An antibody Fv on the ClpX-type ZB domain from Bradyrhizobium

The surface that the binder covers is one face of a small domain, where loops and helices bring greasy, polar and charged side chains close together. The target is a ClpX-type ZB domain-containing protein from Bradyrhizobium, and the sequence shown may be one domain of it. The binder is an antibody Fv, with heavy-chain residues marked H: and light-chain residues marked L:. Residues without a prefix belong to the target. Numbering runs sequentially along each chain as shown.

Target sequence: MTSDVICSFCRMEAQHVLAIVTAPDGAAAICDECVQVCVQAIAARSPEWLEKHRRFVGELGSSGGFQRE
Starting design: VH: EVQLVQSGAEVKKPGSSVKVSCKASGGSISDYLINWVRQAPGQGLEWMGGIVPVLDIINYAQKFQGRVTITADESTSTAYMELSSLRSEDTAVYFCARSHKDNFSYIDIWGQGTMVTVSS VL: QSVLTQPPSASGTPGLRVTISCSGSSSIIGRYFVNWYQHLPGTAPKLLIHSDDERPSGVPDRFSGSKSGTSASLAISGLQSEDEADYYCAAWVRGRFAIVFGGGTKLTVL

Co-folded model of the target and the binder:
């Protein structure tokens, strides 16, 4: 919740990003837009992974039974 | 003080390739964003792509996708940019540029530039 | 056709103030930090302002940056002849690790 949390990828402080996700032990963090960078990097290595990821993302936006916890 | 030292000027024929090197003297490239930016005569600055070596993250501007390859050798603190299928429009000064370590949003250190001339 | 729009030229009088504008969309200028680079042809570009309004060590305090809405500005007070150069605004698009440069402004000191 403090501005001392930084993204391990782009080094931006939490206050300058939309969202930040931290590892359980606090050793790493990633901001919302660096998730997109990681998607690009993985997709460049595996077109098969990208296709599965597209379906996953599509399911997040579909009507249905997903709940946010 | 860290300096980025680039390879020397090159004269190339259309259809060939050029590979420009960028060595970090007195510093590292591994955990930085290393950008490549060019300026053609009479034109503005144009971003071509970048690499974060330790993360193995490489991104290219759409205009250069398929013709540009950016790599790094962490053991020599040297980044490389290779542009293939050269055209006369690729005549430009090519810069490497290292981001700030704690904020990748801006360039901290620029290389001296490498003039690449493409002529028949 | 740059995503960030700058006037192609500007002029100013020694000792006075000049501003250089940079306009874009809310999805770029409103979302990301804007930086300013000075470029003297034949040399490497130089960082003047980062993170909208931060001046790095060694840059004179007569240079300042600001941002409002979909527009950013570089102001140069106490204009000097050595300020004659090209000036570029830029934004770093975090989700692509990509720099978007403005078209550049050629500043003439008269």
């Amino acid at each position: 919740m403090t501005s001392d949390v930084i993204c391990s990828f782009c080094r931006m402080e939490a206050q300058h990003v939309l969202a930040i996700v931290t590892a359980p032990d606090g050793a790493a963090a990633i901001c919302d837009e660096c998730v997109q960078v990681c998607v690009q990097a993985i997709a460049a290595r595996s077109p098969e992974w990208l296709e599965k990821h597209r379906r996953f993302v599509g399911e997040l936006g579909s009507s249905g039974g997903f709940q946010r916890e | 003080e860290v300096q980025l030292v680039q390879s020397g000027a090159e004269v190339k024929k259309p259809g060939s390739s050029v590979k420009v090197s960028c060595k970090a003297s007195g510093g590292s490239i591994s955990d930085y964003l290393i950008n490549w930016v060019r300026q053609a005569p009479g034109q503005g600055l144009e971003w071509m792509g970048g690499i974060v070596p330790v993360l193995d993250i490489i991104n290219y501007a759409q205009k250069f996708q398929g013709r540009v390859t950016i790599t790094a050798d962490e053991s020599t603190s040297t980044a490389y940019m290779e542009l293939s299928s050269l055209r006369s429009e690729d005549t430009a000064v090519y810069f490497c540029a290292r981001s700030h370590k704690d904020n990748f949003s801006y360039i901290d250190i620029w290389g001296q530039g490498t003039m690449v001339t493409v002529s028949s | 056709q740059s995503v960030l729009t700058q006037p192609p030229s500007a002029s100013g009088t020694p000792g006075l103030r000049v501003t250089i504008s940079c306009s874009g969309s809310s999805s770029i200028i409103g979302r990301y930090f804007v930086n300013w680079y000075q470029h003297l042809p034949g040399t490497a570009p130089k960082l003047l302002i980062h993170s909208d309004d931060e001046r790095p060590s060694g840059v004179p305090d007569r240079f300042s940056g600001s941002k409002s809405g979909t527009s950013a500005s570089l102001a140069i007070s106490g204009l000097q002849s050595e300020d004659e150069a090209d000036y570029y605004c830029a934004a770093w698009v975090r989700g692509r690790f990509a720099i978007v440069f403005g078209g550049g402004t050629k500043l003439t000191v008269l």

The surface includes F9, C10, R11 and M12 on a loop, and E33, C34, Q36, V37 and Q40 on a helix. Every verdict on binding here comes from a computed estimate of the interface, and the structures are modelled too; nothing is measured. Each step makes one or more mutations in the working design, meaning the best one so far. The model does not settle the starting design into a dependable position on the target, so its contacts cannot be read with confidence.

1. Problem: L:Y32R swaps an aromatic residue in CDR-L1 for a positively charged one, and L:G95L gives a bare glycine in CDR-L3 a greasy side chain. Neither old residue has a dependable contact. Do these mutations weaken binding?
Solution: Yes, they are predicted to. The new residues have no dependable contacts either, so the model does not show why, and the two effects cannot be separated. The working design stays as it is.

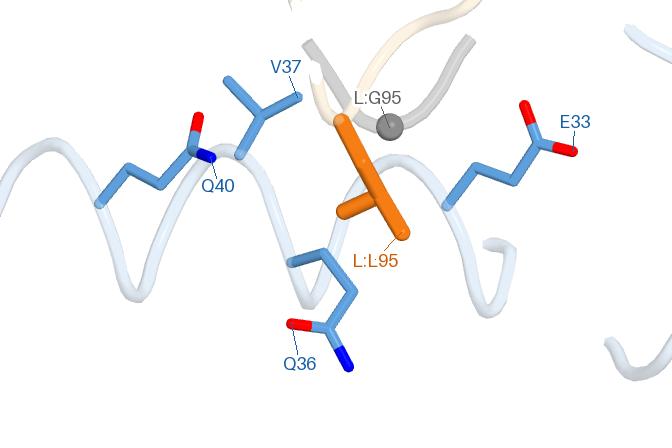
Close-up of L:G95L, with the old side chain in gray, the new one in orange and target residues E33, Q36, V37 and Q40 in blue. Only one of the repeated predictions is pictured each time, with dashes for its possible hydrogen bonds; the text follows the consensus of the predictions, so the two can differ.

2. Problem: H:F104K puts a charged lysine in place of an aromatic ring in CDR-H3, while L:F33I trades a ring in CDR-L1 for a smaller, branched greasy side chain. The contacts of both phenylalanines are unsettled. Hypothetically, would this pair make the binder worse at binding the target or better?
Solution: Worse, by prediction. No reliable contacts appear for K104 or I33. Both mutations remove an aromatic ring, which may matter, but the pair does not say which loss counts. Neither is kept.

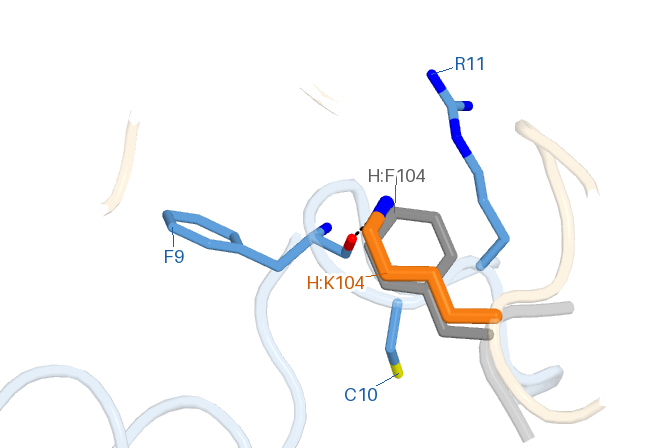
Close-up of H:F104K with target residues F9, C10 and R11.

3. Problem: Three mutations come together. H:D31Q removes a negative charge from CDR-H1, H:N59D adds one in CDR-H2, and L:R31G strips a positive side chain from CDR-L1. None of the old residues has a contact that can be trusted. Good idea or bad idea for binding?
Solution: Bad idea; predicted binding drops. The new residues are just as poorly placed. All three mutations alter charge or polarity, but the model does not reveal which one does the harm. The working design is unchanged.

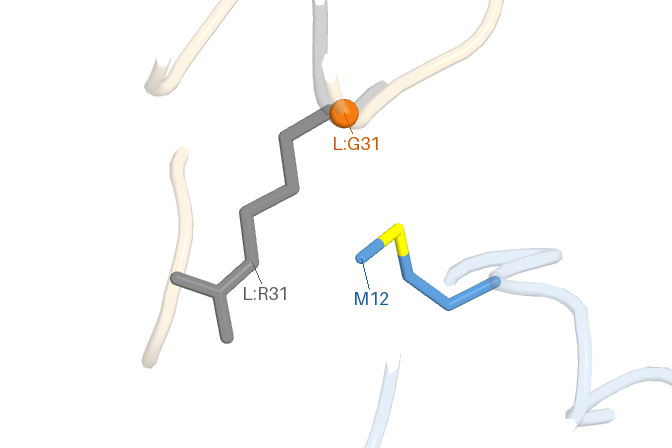
Close-up of L:R31G, the old binder laid onto the new pose, with target residue M12.

4. Problem: H:I57L, in CDR-H2, exchanges one greasy side chain for another of the same size but a different branching. I57 has no settled partner on the target at this stage. Does the mutation make the binder–target association less stable?
Solution: No, its predicted stability is about the same. L57 has no settled partner either. The likeness of the two side chains in size and greasiness is a reasonable explanation. With nothing gained, I57 stays.

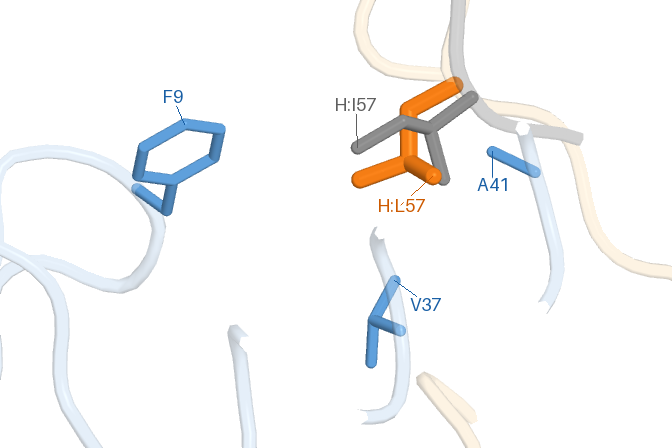
Close-up of H:I57L with target residues F9, V37 and A41.

5. Problem: H:F104L keeps the CDR-H3 position greasy but takes away its ring, and L:Y32Q turns the CDR-L1 tyrosine into a polar, non-aromatic glutamine. Neither old residue can be assigned a firm contact. Do these mutations weaken binding?
Solution: Yes, the prediction is that they do. The new pose offers no dependable contacts to explain it. Both positions lose an aromatic side chain, a possible cause that the pair leaves untested. F104 and Y32 remain in the working design.

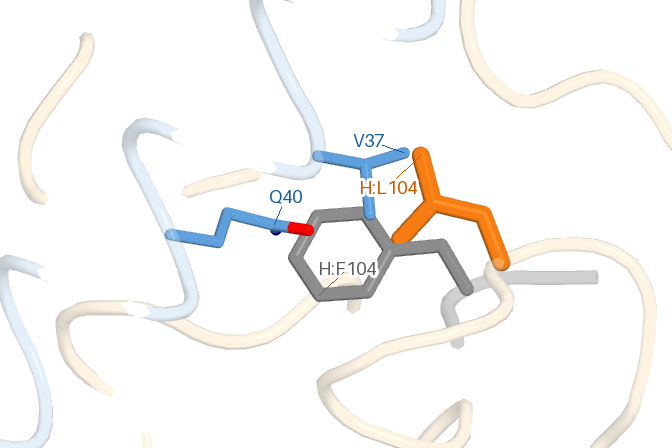
Close-up of H:F104L, the old binder laid onto the new pose, with target residues V37 and Q40.

6. Problem: H:D31E lengthens an acidic side chain in CDR-H1, H:D56S removes an acidic one from CDR-H2, and L:R94Y replaces a positive charge in CDR-L3 with an aromatic ring. The contacts of all three old residues are uncertain. Hypothetically, would the trio make this binder worse at binding the target or better?
Solution: Worse, according to the prediction. The replacements have no clear contacts. Two of the three mutations discard a charge, which may be costly, but the blame cannot be divided. None is carried forward.

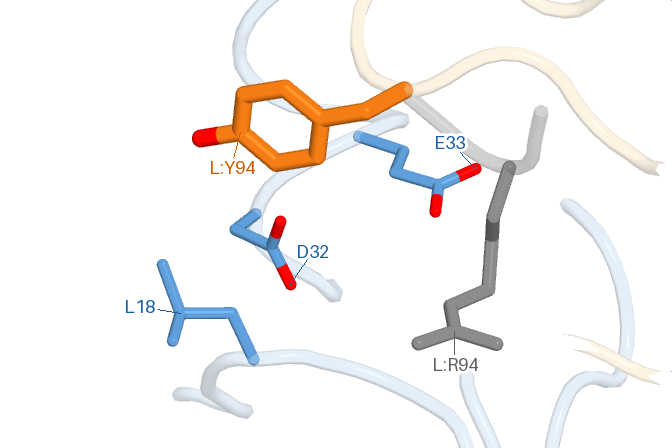
Close-up of L:R94Y, the old binder laid onto the new pose, with target residues L18, D32 and E33.

7. Problem: H:N103S acts alone, shortening a polar side chain in CDR-H3 and removing its amide group. What N103 touches is not yet clear from the model. Good idea or bad idea for binding?
Solution: Bad idea; binding is predicted to fall. S103 has no dependable contact to account for it, though serine's smaller size may leave it with less to offer the target. Here the loss does belong to a single mutation, and N103 is retained.

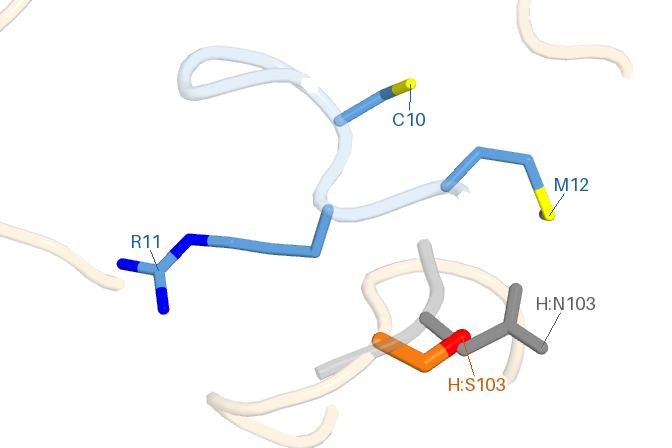
Close-up of H:N103S with target residues C10, R11 and M12.

8. Problem: H:H100S places a small polar residue in CDR-H3, L:P56A swaps proline for alanine in CDR-L2, and L:R96K exchanges one positive side chain for another in CDR-L3. The old residues have no settled contacts. Do these mutations make the binder–target association less stable?
Solution: No, the association is predicted to become more stable. Even so, S100 only grazes R11, K96 sits lightly by V37 and Q40, and A56 has no lasting contact. Such slight contacts do not explain the gain, and the three mutations share it. All three enter the working design.

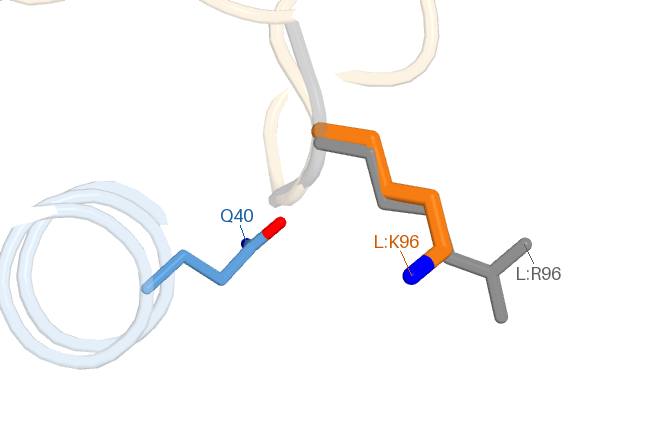
Close-up of L:R96K with target residue Q40.

9. Problem: H:L55V trims a CDR-H2 side chain that rests against F9. H:K101D reverses a charge in CDR-H3, where K101's backbone hydrogen-bonds to R11. L:R94Y replaces a CDR-L3 arginine that lies against C10, M12, V17 and E33, forms a salt bridge with E33 and hydrogen-bonds to the backbone of H16. Do these mutations weaken binding?
Solution: Yes, and by a large margin in the prediction. The model no longer finds a dependable position for the new residues. Tyrosine cannot replace arginine's charge opposite E33, a likely part of the loss, but the three mutations are not separated. The working design stands.

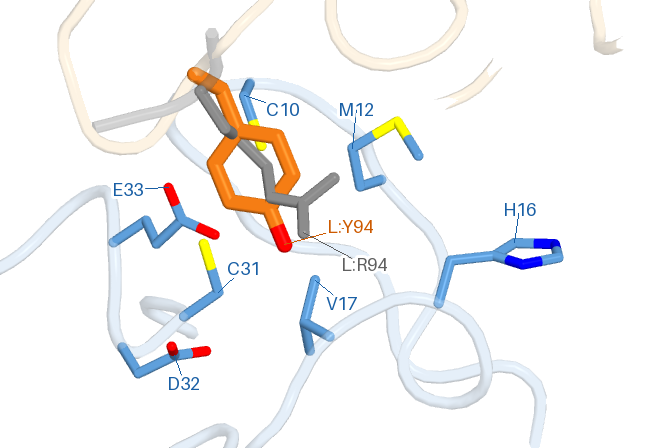
Close-up of L:R94Y, the variant laid onto the earlier design's pose, with target residues C10, M12, H16, V17, C31, D32 and E33.

10. Problem: L:G95K adds a long, positively charged side chain in CDR-L3. G95 has no side chain of its own, but its backbone hydrogen-bonds to E33 and Q40. Hypothetically, would this mutation make the binder worse at binding the target or better?
Solution: Worse, the model predicts. K95 keeps the backbone bond to E33 and lies against that residue, but its bond to Q40 is gone. H:N59 gains a hydrogen bond to Q40 instead. The lost backbone bond may be part of the cost. G95 is kept.

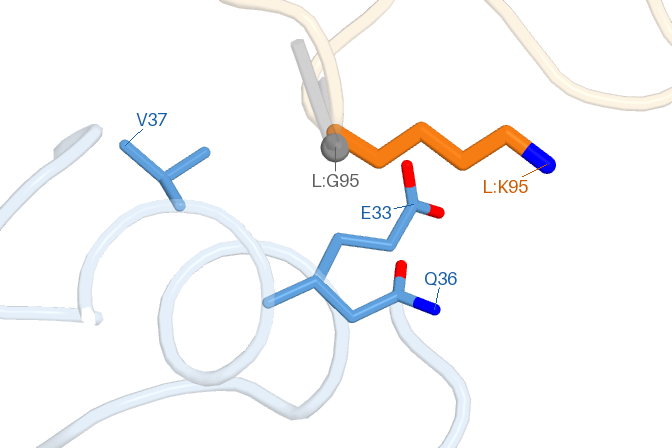
Close-up of L:G95K with target residues E33, Q36 and V37.

11. Problem: L:R94W puts a large, uncharged ring system where the CDR-L3 arginine makes its salt bridge with E33, bonds to the backbone of H16 and lies against C10, M12, V17 and E33. Good idea or bad idea for binding?
Solution: Bad idea; predicted binding drops sharply. W94 has no dependable contact with the target. Tryptophan has no positive charge to pair with E33, which is the likeliest reason. Because this mutation is made alone, the large loss is its own. R94 stays.

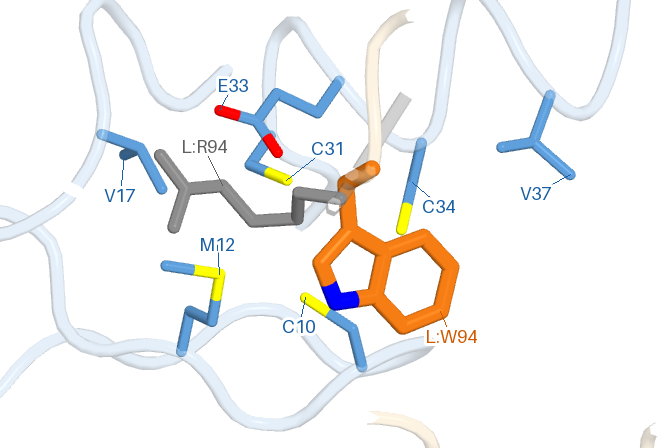
Close-up of L:R94W with target residues C10, M12, V17, C31, E33, C34 and V37.

12. Problem: L:G95N gives the same CDR-L3 glycine a short, polar, uncharged side chain. G95's contacts are the backbone hydrogen bonds to E33 and Q40. Does the mutation make the binder–target association less stable?
Solution: No, the association is predicted to become more stable. N95 preserves both backbone bonds, lies against E33 and Q36, and hydrogen-bonds to Q36. A compact polar side chain probably suits this polar stretch of the helix. L:G95N joins the working design.

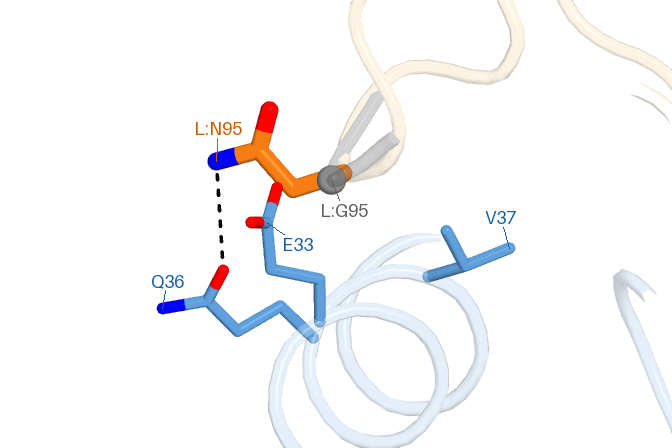
Close-up of L:G95N with target residues E33, Q36 and V37.

13. Problem: H:L55Y gives CDR-H2 an aromatic ring with a hydroxyl where L55 rests on F9. L:F97Y adds a hydroxyl to a CDR-L3 ring that sits against C10, C34 and V37. Do these mutations weaken binding?
Solution: No, they are predicted to strengthen it. Y55 stays against F9 and adds a hydrogen bond to the backbone of S8, while Y97 keeps C34 and V37 but not C10. A ring facing F9 may help, though the pair shares the credit. Both mutations are carried forward.

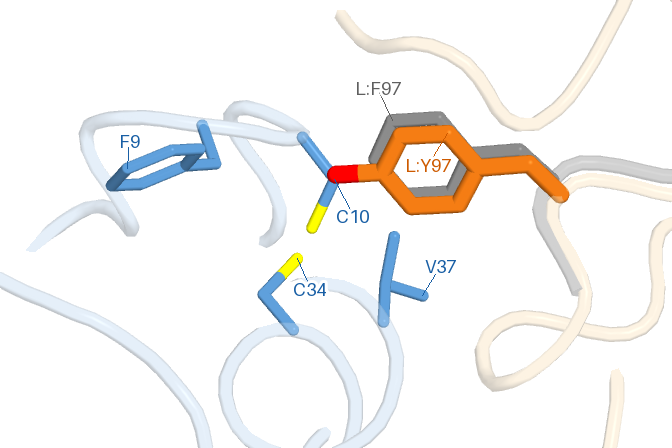
Close-up of L:F97Y with target residues F9, C10, C34 and V37.

14. Problem: H:I57E places a negative charge in CDR-H2 where I57 sits against F9 and V37. L:Y32R replaces a CDR-L1 tyrosine that lies against E33 and hydrogen-bonds to it. L:Y97R puts a positive charge where Y97 meets C34 and V37. Hypothetically, would the trio make this binder worse at binding the target or better?
Solution: Worse, and the predicted drop is large. The new residues have no dependable contacts. Charges at H:57 and L:97 would sit poorly beside greasy V37, a plausible cause, but the trio gives no single culprit. The working design does not change.

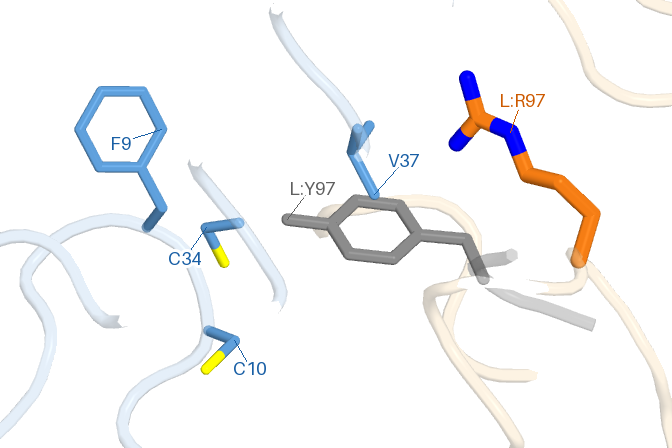
Close-up of L:Y97R with target residues F9, C10, C34 and V37.

15. Problem: H:D31E retests the longer acid in CDR-H1, this time by itself. D31 forms a salt bridge with R11, and its backbone hydrogen-bonds to the same residue. Good idea or bad idea for binding?
Solution: Neither, really; predicted binding holds steady. E31 has no lasting contact with the target, even though it keeps the negative charge. The link to R11 therefore seems to add little in this design. D31 stays, since the change brings no gain.

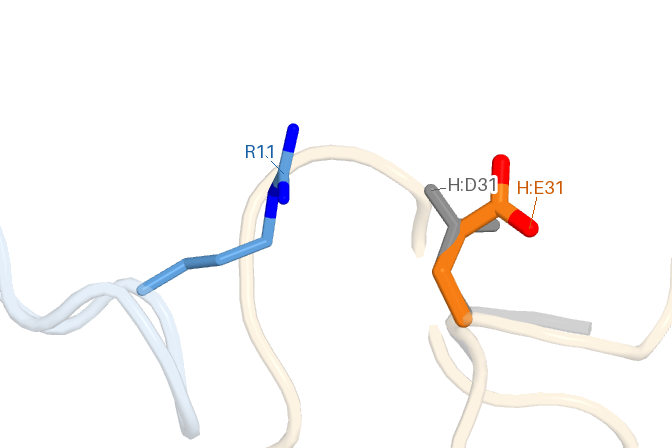
Close-up of H:D31E with target residue R11.

16. Problem: H:Y55F removes only the hydroxyl from the CDR-H2 tyrosine, which lies against F9 and hydrogen-bonds to the backbone of S8. Does the mutation make the binder–target association less stable?
Solution: No, its predicted stability is about the same. F55 still lies against F9, while the bond to S8 is gone. The ring probably matters more here than the hydroxyl. Y55 remains in the working design.

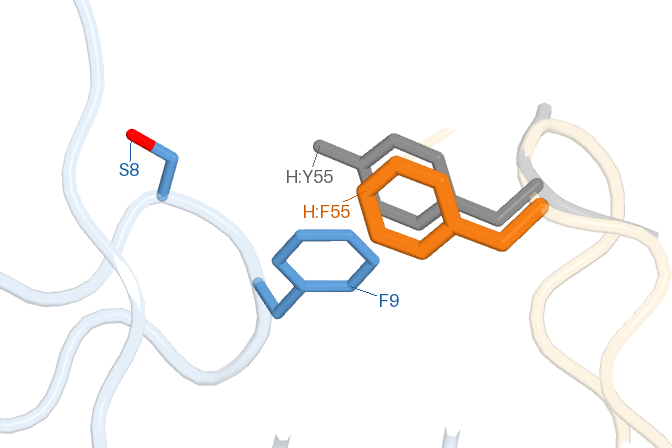
Close-up of H:Y55F with target residues S8 and F9.

17. Problem: H:S99D introduces a negative charge in CDR-H3, where S99 has no lasting target contact. L:K96R returns CDR-L3 to its starting arginine, replacing a lysine that sits lightly by V37 and Q40. Do these mutations weaken binding?
Solution: Yes, and the predicted loss is large. Neither D99 nor R96 makes a lasting contact. The contacts are too slight to explain such a drop, and the pair does not show which mutation causes it. Neither is accepted.

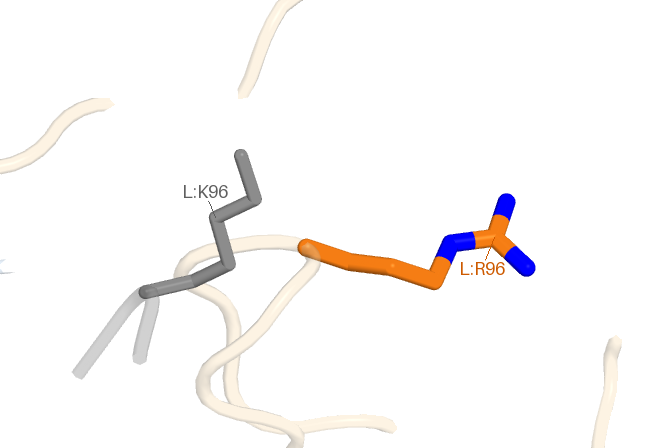
Close-up of L:K96R, the old binder laid onto the new pose, with no target residue close enough to be drawn.

The overall best is the design reached at step 13. It carries H:L55Y, H:H100S, L:P56A, L:G95N, L:R96K and L:F97Y, and is predicted to bind far better than the starting design, with a confidently modelled interface.

Final design: VH: EVQLVQSGAEVKKPGSSVKVSCKASGGSISDYLINWVRQAPGQGLEWMGGIVPVYDIINYAQKFQGRVTITADESTSTAYMELSSLRSEDTAVYFCARSSKDNFSYIDIWGQGTMVTVSS VL: QSVLTQPPSASGTPGLRVTISCSGSSSIIGRYFVNWYQHLPGTAPKLLIHSDDERASGVPDRFSGSKSGTSASLAISGLQSEDEADYYCAAWVRNKYAIVFGGGTKLTVL

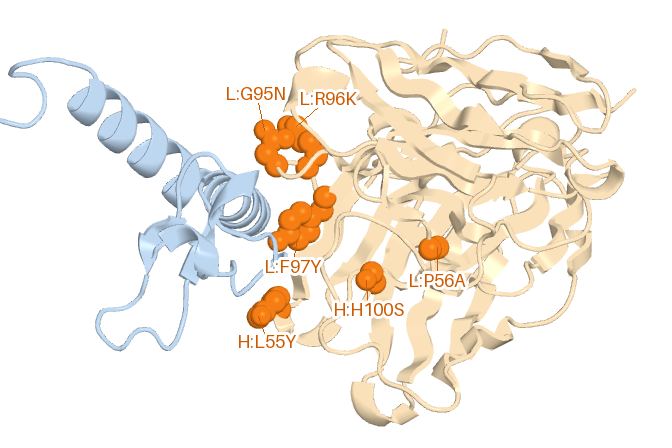
The whole final complex, with the target in pale blue, the binder in pale orange and the side chains that differ from the start as orange spheres.

What does this target want from a binder? The predictions favor a positive charge opposite E33. L:R94 is the clearest case: tryptophan alone costs a great deal there, and tyrosine appears only in losing groups. Beside it, L:95 favors a small polar side chain. Asparagine helps by itself and reaches Q36, lysine hurts by itself, and leucine loses as one of a pair.

Around F9 and V37 the surface favors greasy or aromatic side chains. H:55 takes tyrosine or phenylalanine about equally, and H:57 suits isoleucine, with leucine equivalent in the starting design. Charge is best avoided at H:57 and L:97, though that warning rests on one combined step. H:F104, against F9 and C10, and L:Y32, against E33, are also worth keeping; their replacements lose every time, but always in company.

H:N103, against R11 and M12, is better left alone, since serine weakens predicted binding by itself. H:D31 reaches R11, yet glutamate does as well without that contact, so the position looks tolerant of this change. H:D56 forms a salt bridge with R45 and L:R31 one with E33, but their worth is not isolated. Nor is the preference for lysine over arginine at L:96, which the contacts leave unexplained.